# Fitting a nanobody to a Kingella acetyltransferase

A protein surface made of beta strands beside a helix poses an awkward chemical problem. At this site, greasy valine, isoleucine and leucine side chains lie among backbone polar groups, a histidine and charges of both signs. A binder has to cover the hydrocarbon while compensating any polar group that it pulls away from water.

The target is [ribosomal protein bS18]-alanine N-acetyltransferase from Kingella, possibly just one domain of it, and the binder is a 112-residue nanobody. All structures and binding outcomes here are computed predictions, untested by experiment.

Target sequence: MIQIRELLPEETAQLAQLEAKNHPSPWSEAHFKAACTSSHDTVWLLQVHQEWAAWMVWQHVCGEIELHLITTAAEHRRQGLAGRLLQALEKAACTLNAQRILLEVRASNTAAQQLYHKHGFVQIATRKNYYGGTEDAWIMEKLC

Starting nanobody: EVQLVESGGGLVQAGGSLRLSCVASGIDVRLNPMAWYRQPPGNERDWVATIVLDRLYYADSVKGRFTVSRDNAKNTLYLQMNSLEPEDTATYYCWDFTNMIWGQGTLVTVSS

Structure prediction before any mutation:
């Protein structure tokens, strides 16, 4: 059974440990804690039965949604879980009357780019040397 | 079957102009989000421009020199390239975001 819920503030340390194992540039416990206390940020946890399998951080401000983080635990990859989180975000965007969803993705991250293309995102800009001064970011947009 | 066919590439002197065409079949260029990308010799593909409905987006390196347009009757996407520079030398590809399909590309060579 797949369930998506908001992360509880006391769960930030546990999520940060999982994030560190599963993301090349992991968010810290302090980042998750700040997101859990912000009125503009949302932290979602996707559970497969009782296992923490994927998570997402997003922000809604002034009619725009920004996707800040999406991670799938290594043992749960290739099961469409990131797509489930994106579908939930698209529904939240409709409920919030957001005009678009924006995100940034490494130019080398072909798997994420393909996932975003399948969900209707399109590249609208390049930020040169955004990641560590050496790798470009794609700026992608989905209109709502 | 979705197909994209680029044409209009060639050899041009710096400061010159070319218009590239992307003839589409199996999709409607008016409705599908589309883009132009280019691949300089020996390099990765670079994003050039995106068109989504009535919105146009351009890479900083081509802004003001390149223009994307459509001809709905011919189901064709265009890239008008003005004030060409040797750095614009590349194989140019059109891209359909909906079907995730590339064309075969058309080579543009800008001589100094």
């Amino acid at each position: 059974m797949i369930q998506i819920r908001e992360l509880l503030p006391e769960e930030t340390a546990q999520l940060a440990q999982l994030e560190a194992k599963n993301h090349p540039s992991p968010w810290s416990e302090a980042h998750f804690k700040a997101a859990c206390t912000s009125s503009h940020d949302t932290v979602w946890l996707l559970q497969v039965h009782q296992e923490w399998a994927a998570w997402m951080v997003w922000q809604h401000v002034c009619g725009e949604i920004e996707l800040h983080l999406i991670t799938t635990a290594a043992e749960h990859r290739r099961q469409g879980l990131a797509g489930r989180l994106l579908q939930a975000l698209e529904k939240a965007a409709c409920t919030l009357n957001a005009q678009r969803i924006l995100l940034e993705v490494r130019a080398s991250n072909t798997a994420a780019q393909q996932l975003y293309h399948k969900h209707g995102f399109v590249q609208i800009a390049t930020r040169k040397n955004y990641y560590g001064g050496t790798e470009d970011a794609w700026i992608m947009e989905k209109l709502c | 079957e979705v197909q994209l066919v680029e044409s209009g590439g060639g050899l041009v002197q710096a400061g010159g102009s070319l218009r590239l065409s992307c003839v589409a079949s199996g999709i409607d260029v008016r409705l599908n989000p589309m883009a132009w990308y280019r691949q300089p010799p020996g390099n990765e593909r670079d994003w050039v421009a995106t068109i989504v409905l009535d919105r146009l987006y351009y890479a900083d390196s081509v802004k003001g020199r390149f223009t994307v347009s459509r001809d709905n009757a011919k189901n064709t996407l265009y890239l008008q390239m003005n004030s060409l520079e040797p750095e614009d030398t590349a194989t140019y590809y059109c891209w359909d975001f909906t079907n995730m399909i590339w064309g075969q590309g058309t080579l543009v060579t800008v001589s100094s």

Residues are numbered sequentially along each chain, without an antibody numbering scheme. In the starting model, the nanobody's P33, T50 and F97 gather around the target's V122, while its framework residues Y37 and W47 meet the target strand running from Q123 to A125. The nanobody's R55 and Y57 engage target E141, and its W95, F97 and M100 lie against H117 on the target helix. Each variant carries one or more script-chosen swaps and is compared with the parent, meaning the best design up to that point.

Variant 1. P33→Y, in CDR1, makes the nanobody far less likely to bind, by the model. The parent's proline rests against target V122, but the tyrosine variant has no reliable placement on the target. Both the extra bulk and the loss of proline's backbone constraint could matter in this parent, and there are no trustworthy new contacts to decide between them.

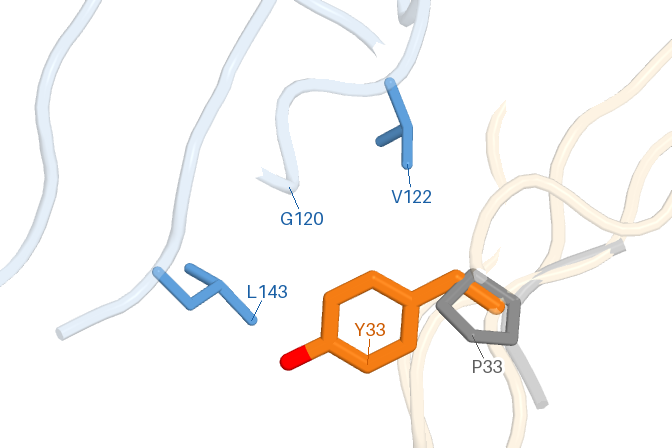
P33→Y near target G120, V122 and L143, with the old side chain in gray, the new one in orange and target residues in blue. The close-ups each come from a single predicted structure, whose polar contacts are dashed; the text follows the consensus of the predictions, so the two can differ.

Variant 2. Y57→N, in CDR2, lowers the predicted chance of binding. Tyrosine lies against target I124 and hydrogen-bonds to target E141. Asparagine is plausibly too short to do both jobs, though the variant's position is too uncertain to confirm that. The parent stays.

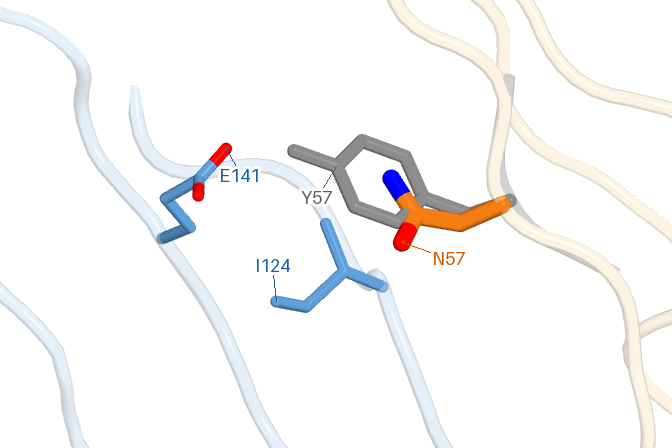
Y57→N beside target I124 and E141.

Variant 3. With P33→L, the model finds binding much less likely. Leucine could in principle replace proline's greasy contact with target V122, yet no dependable arrangement emerges. Hydrophobic character alone is apparently not enough here.

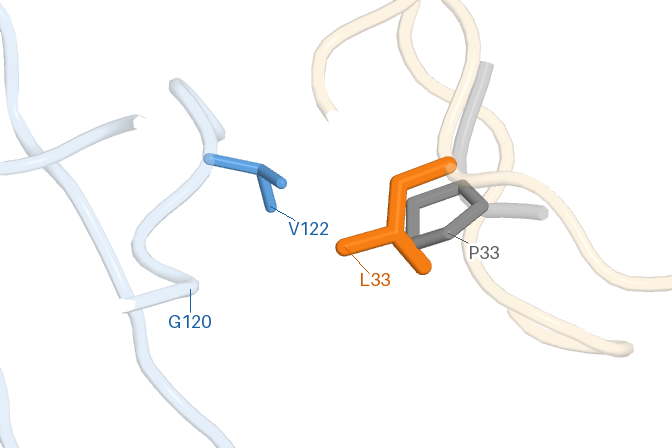
P33→L with target G120 and V122.

Variant 4. M100→W, in CDR3, leaves the design less likely to bind, by the model. Methionine lies along H117 and K118 of the target helix. A broad, rigid indole may fit that surface poorly, but the model cannot place this variant with confidence, and methionine stays.

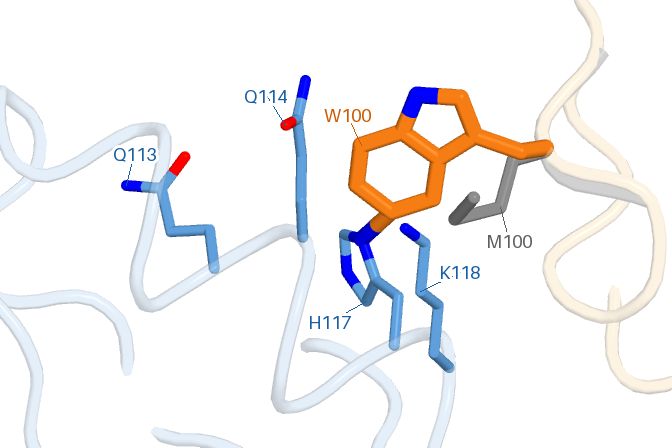
M100→W near target Q113, Q114, H117 and K118.

Variant 5. L53→G + F97→Y leaves the predicted likelihood of binding about where it was. Position 53, in CDR2, has no consistent target contact before or after. In CDR3, Y97 keeps phenylalanine's contacts with target H117 and V122 and adds a hydrogen bond to the backbone of target Q123, while the nanobody's M100 gains contact with target Q114. The new bond may only repay the cost of taking a hydroxyl out of water, or the swaps may offset each other. Neither is kept.

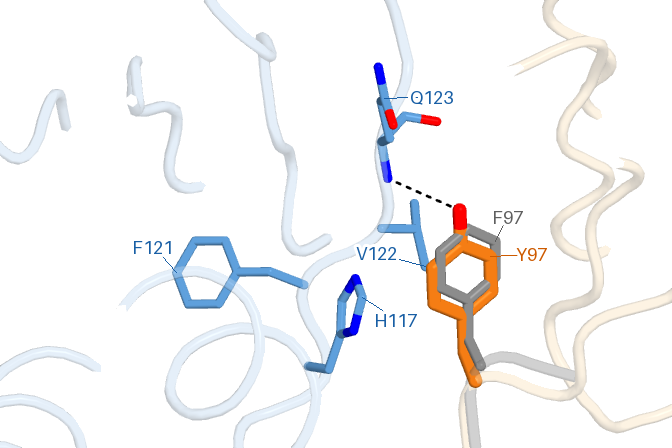
F97→Y among target H117, F121, V122 and Q123.

Variant 6. P33→S + V52→M makes binding far less likely in the model. In the parent, proline touches target V122, and V52 in CDR2 only grazes target V122 and L143. The variant has no well-defined binding position, and the loss cannot be assigned to either swap alone.

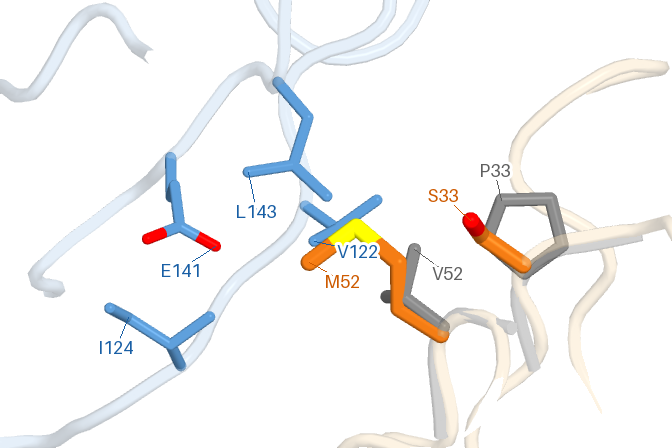
P33→S + V52→M with target V122, I124, E141 and L143.

Variant 7. F97→M sharply reduces the modelled chance of binding. Phenylalanine sets a flat ring against target H117 and V122, whereas methionine's contacts cannot be read reliably. A flexible chain with little hydrogen-bonding ability may offer nothing to make up for the ring.

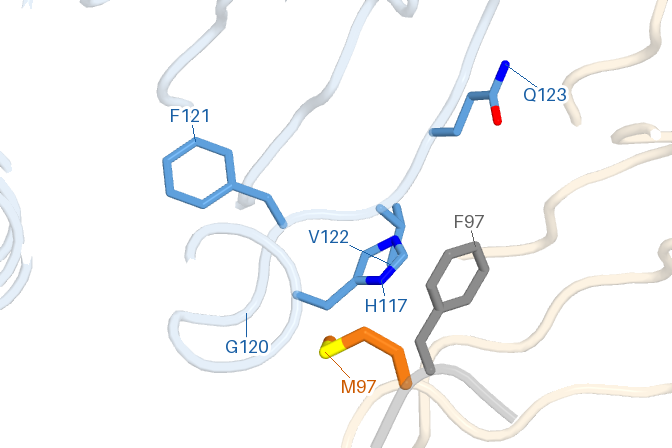
F97→M beside target H117 and the stretch from G120 to Q123.

Variant 8. P33→R gives a nanobody that the model considers much less likely to bind. A compact contact with target V122 is exchanged for a long, charged side chain, and no convincing complex results. A charge is probably an uncomfortable neighbour for that valine, though losing proline may also contribute.

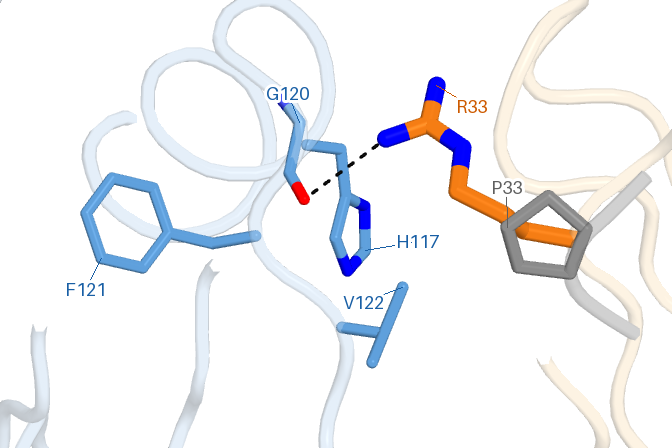
P33→R near target H117, G120, F121 and V122.

Variant 9. T50→Y + Y57→D is far less likely to bind, by the model. The parent's T50, in CDR2, touches target V122 and hydrogen-bonds to the backbone of target Q123, while its Y57 spans target I124 and E141. Tyrosine at 50 could crowd the strand, and aspartate at 57 could repel the glutamate. With the swaps combined and the placement uncertain, both ideas remain guesses.

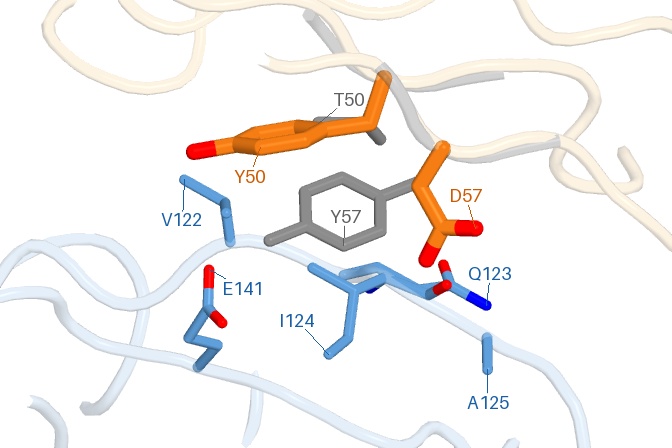
T50→Y + Y57→D laid onto the parent's pose, with target V122, Q123, I124, A125 and E141.

Variant 10. For P33→S + Y57→E, the predicted chance of binding falls steeply. The swaps remove the proline next to target V122 and the tyrosine that meets target I124 and E141, and the model settles on no clear arrangement. Repulsion between E57 and target E141 is plausible, but its effect is not isolated. The starting design is still the parent.

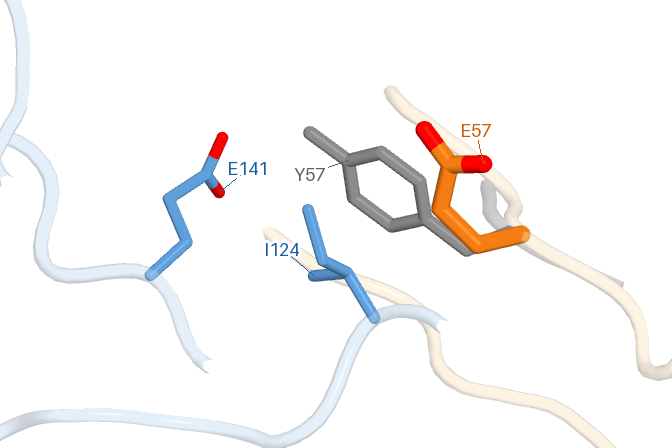
Y57→E beside target I124 and E141.

Variant 11. F97→N makes the nanobody more likely to bind, by the model, and becomes the parent. Asparagine retains contact with target V122, replaces the ring's contact with target H117 by a hydrogen bond, and also bonds to the backbone of target F121. Its amide can both donate and accept hydrogen bonds, which seems to suit this spot between helix and strand.

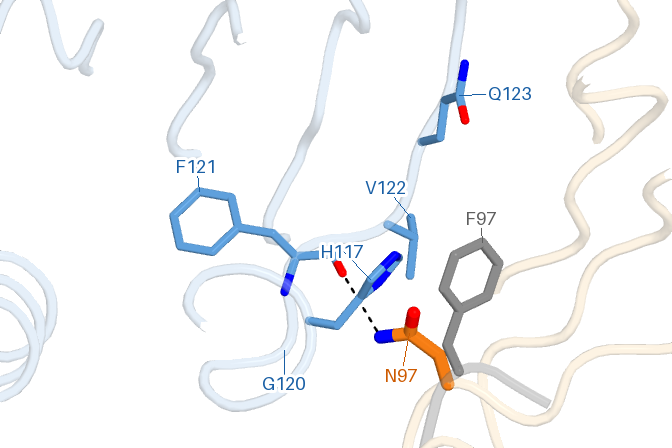
F97→N with target H117, G120, F121, V122 and Q123.

Variant 12. P33→I, made in the new parent, leaves binding far less likely in the model. Proline still meets target V122 beforehand, while the isoleucine variant cannot be positioned reliably. As with leucine, a branched hydrocarbon does not stand in for proline in these surroundings.

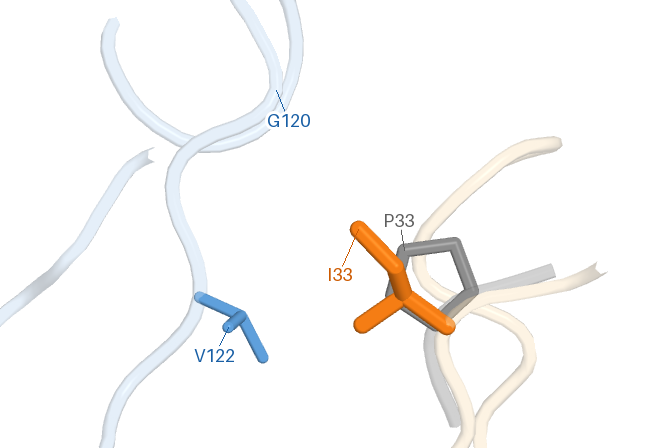
P33→I near target G120 and V122.

Variant 13. P33→F brings a large drop in the predicted likelihood of binding. Proline's contact with target V122 gives way to an uncertain complex. The resemblance to variant 1 suggests that tyrosine's hydroxyl is not the main trouble there.

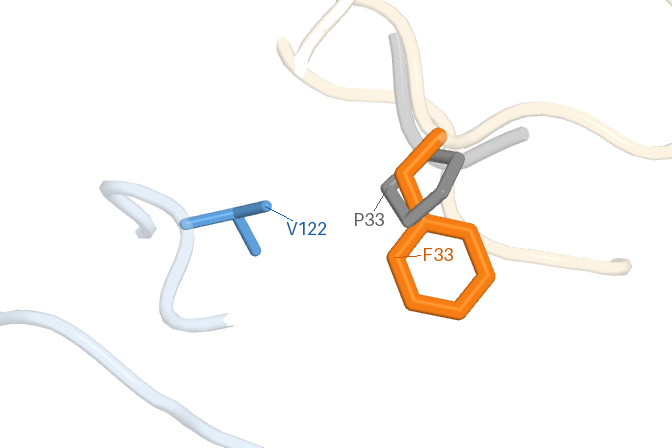
P33→F beside target V122.

Variant 14. With P33→S + V52→N, the model finds binding more likely, and both swaps carry forward. Serine preserves proline's contact with target V122. N52 touches V122 as valine does, but also reaches target L143 and hydrogen-bonds to target E141. Nearby, the nanobody's L53 now meets L143, and its Y57 leans against E141. These gains suggest a closer CDR2 fit around asparagine, although neither swap is tested alone. The earlier S33 variants differ both in their partner swap and in having F97.

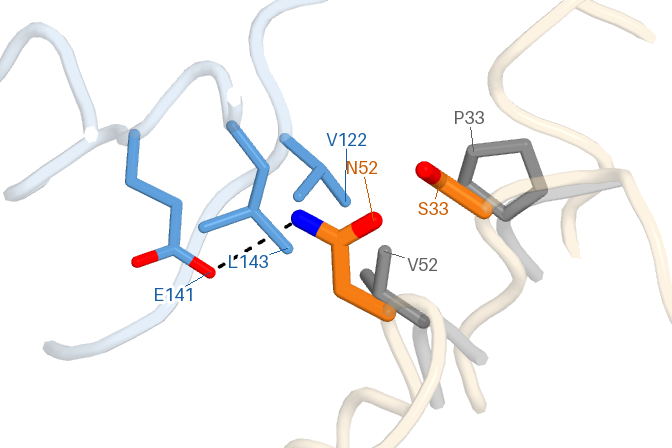
P33→S + V52→N with target V122, E141 and L143.

Variant 15. N97→F is about as likely to bind as the parent, by the model. The restored ring contacts target H117, V122 and Q123 but gives up the hydrogen bonds to H117 and the F121 backbone. The nanobody's S33 and T50 also lose contact with V122. Asparagine's earlier advantage therefore seems to depend on the surrounding residues. The parent keeps N97.

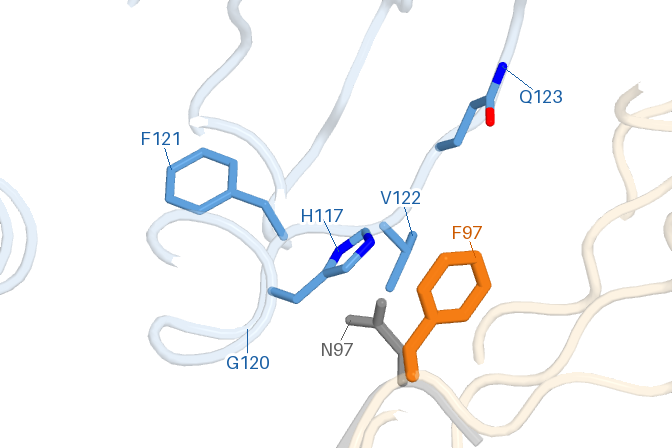
N97→F among target H117, G120, F121, V122 and Q123.

Variant 16. M100→L raises the modelled chance of binding and joins the parent. Methionine here touches target Q114, H117 and K118, while leucine touches only H117 and K118, so broader contact is not the explanation. Compact and less flexible than methionine, leucine may settle against the helix at a lower cost, without the bulk of tryptophan.

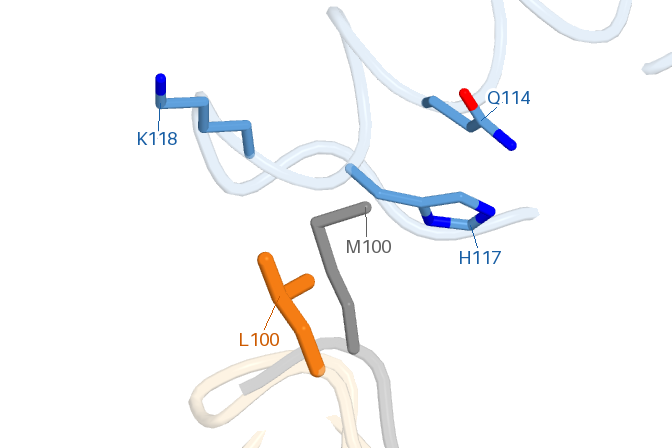
M100→L beside target Q114, H117 and K118.

Variant 17. S33→Y makes no appreciable difference to the predicted likelihood of binding, so serine stays. Serine sits against target V122, whereas tyrosine only brushes it. Since tyrosine is so costly in variant 1, a simple size limit cannot explain this position. The remodelled interface may depend less on residue 33.

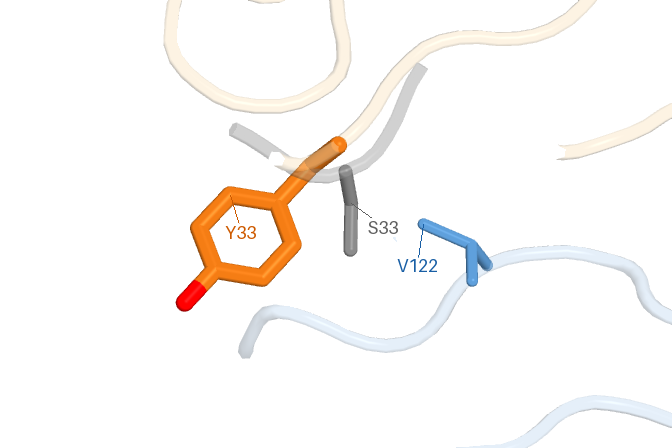
S33→Y near target V122.

Variant 18. D28→I, in CDR1, makes binding more likely, by the model, and is kept. Neither aspartate nor isoleucine has a persistent contact with the target, and the nanobody's S33 loses its contact with target V122. The contacts do not explain this gain.

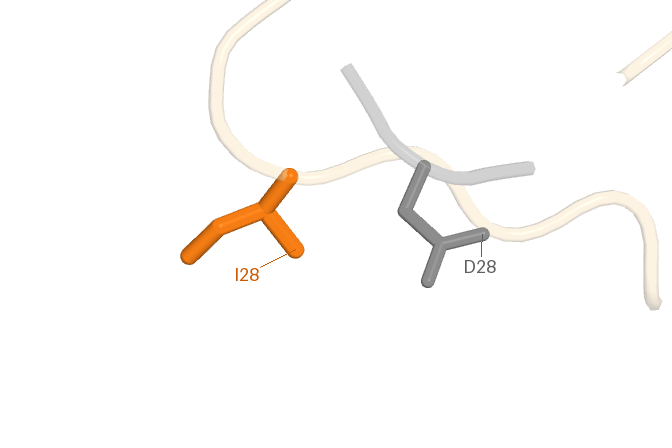
D28→I with the old binder laid onto the new pose and no target residue close enough to draw.

The best design overall is variant 18, which carries D28→I + P33→S + V52→N + F97→N + M100→L. By the model, it is far more likely to bind than the starting nanobody, and its interface is predicted with confidence.

Final nanobody: EVQLVESGGGLVQAGGSLRLSCVASGIIVRLNSMAWYRQPPGNERDWVATINLDRLYYADSVKGRFTVSRDNAKNTLYLQMNSLEPEDTATYYCWDNTNLIWGQGTLVTVSS

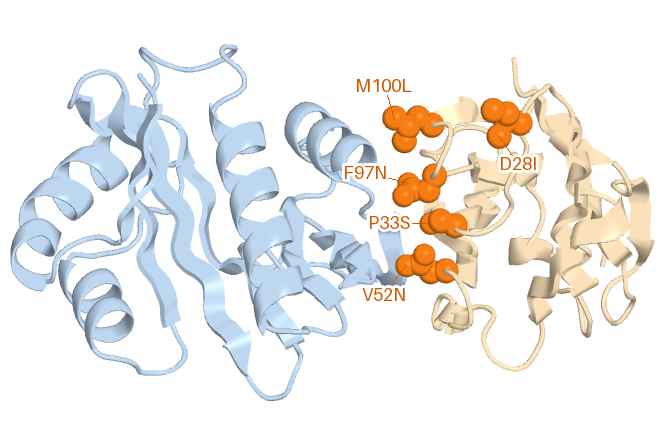
The final complex, with the target in pale blue, the nanobody in pale orange and side chains that differ from the start as orange spheres.

The predictions favor a binder that covers the target's V122, I124 and L143 while supplying hydrogen bonds to the polar groups around them. The nanobody's Y37 bonds to target Q123, and its W47 and T50 bond to that residue's backbone while lying along the strand. Target E141 takes hydrogen bonds from the nanobody's N52 and Y57 and a salt bridge from its R55, although that arginine also sits near the like charge of target R100. The nanobody's N52, L53 and R55 cover target L143, and its W95 meets target H117. Y37, W47, R55 and W95 are never swapped, so their roles rest on modelled contacts alone.

Among the tested binder positions, the model favors tyrosine at 57, leucine at 100, and asparagine at 52 together with serine at 33. Position 97 suits a hydrogen-bonding amide, though an aromatic ring can do about as well in some surroundings. Isoleucine at 28 is favored for no visible reason.

The predictions argue against methionine at 97, tryptophan at 100 and asparagine at 57. Acids at 57, tyrosine at 50 and methionine at 52 are also suspect, though each appears only in a paired swap. Position 33 is best judged with its neighbours: every lone replacement tried for proline is strongly disfavored, yet the later interface accepts either serine or tyrosine.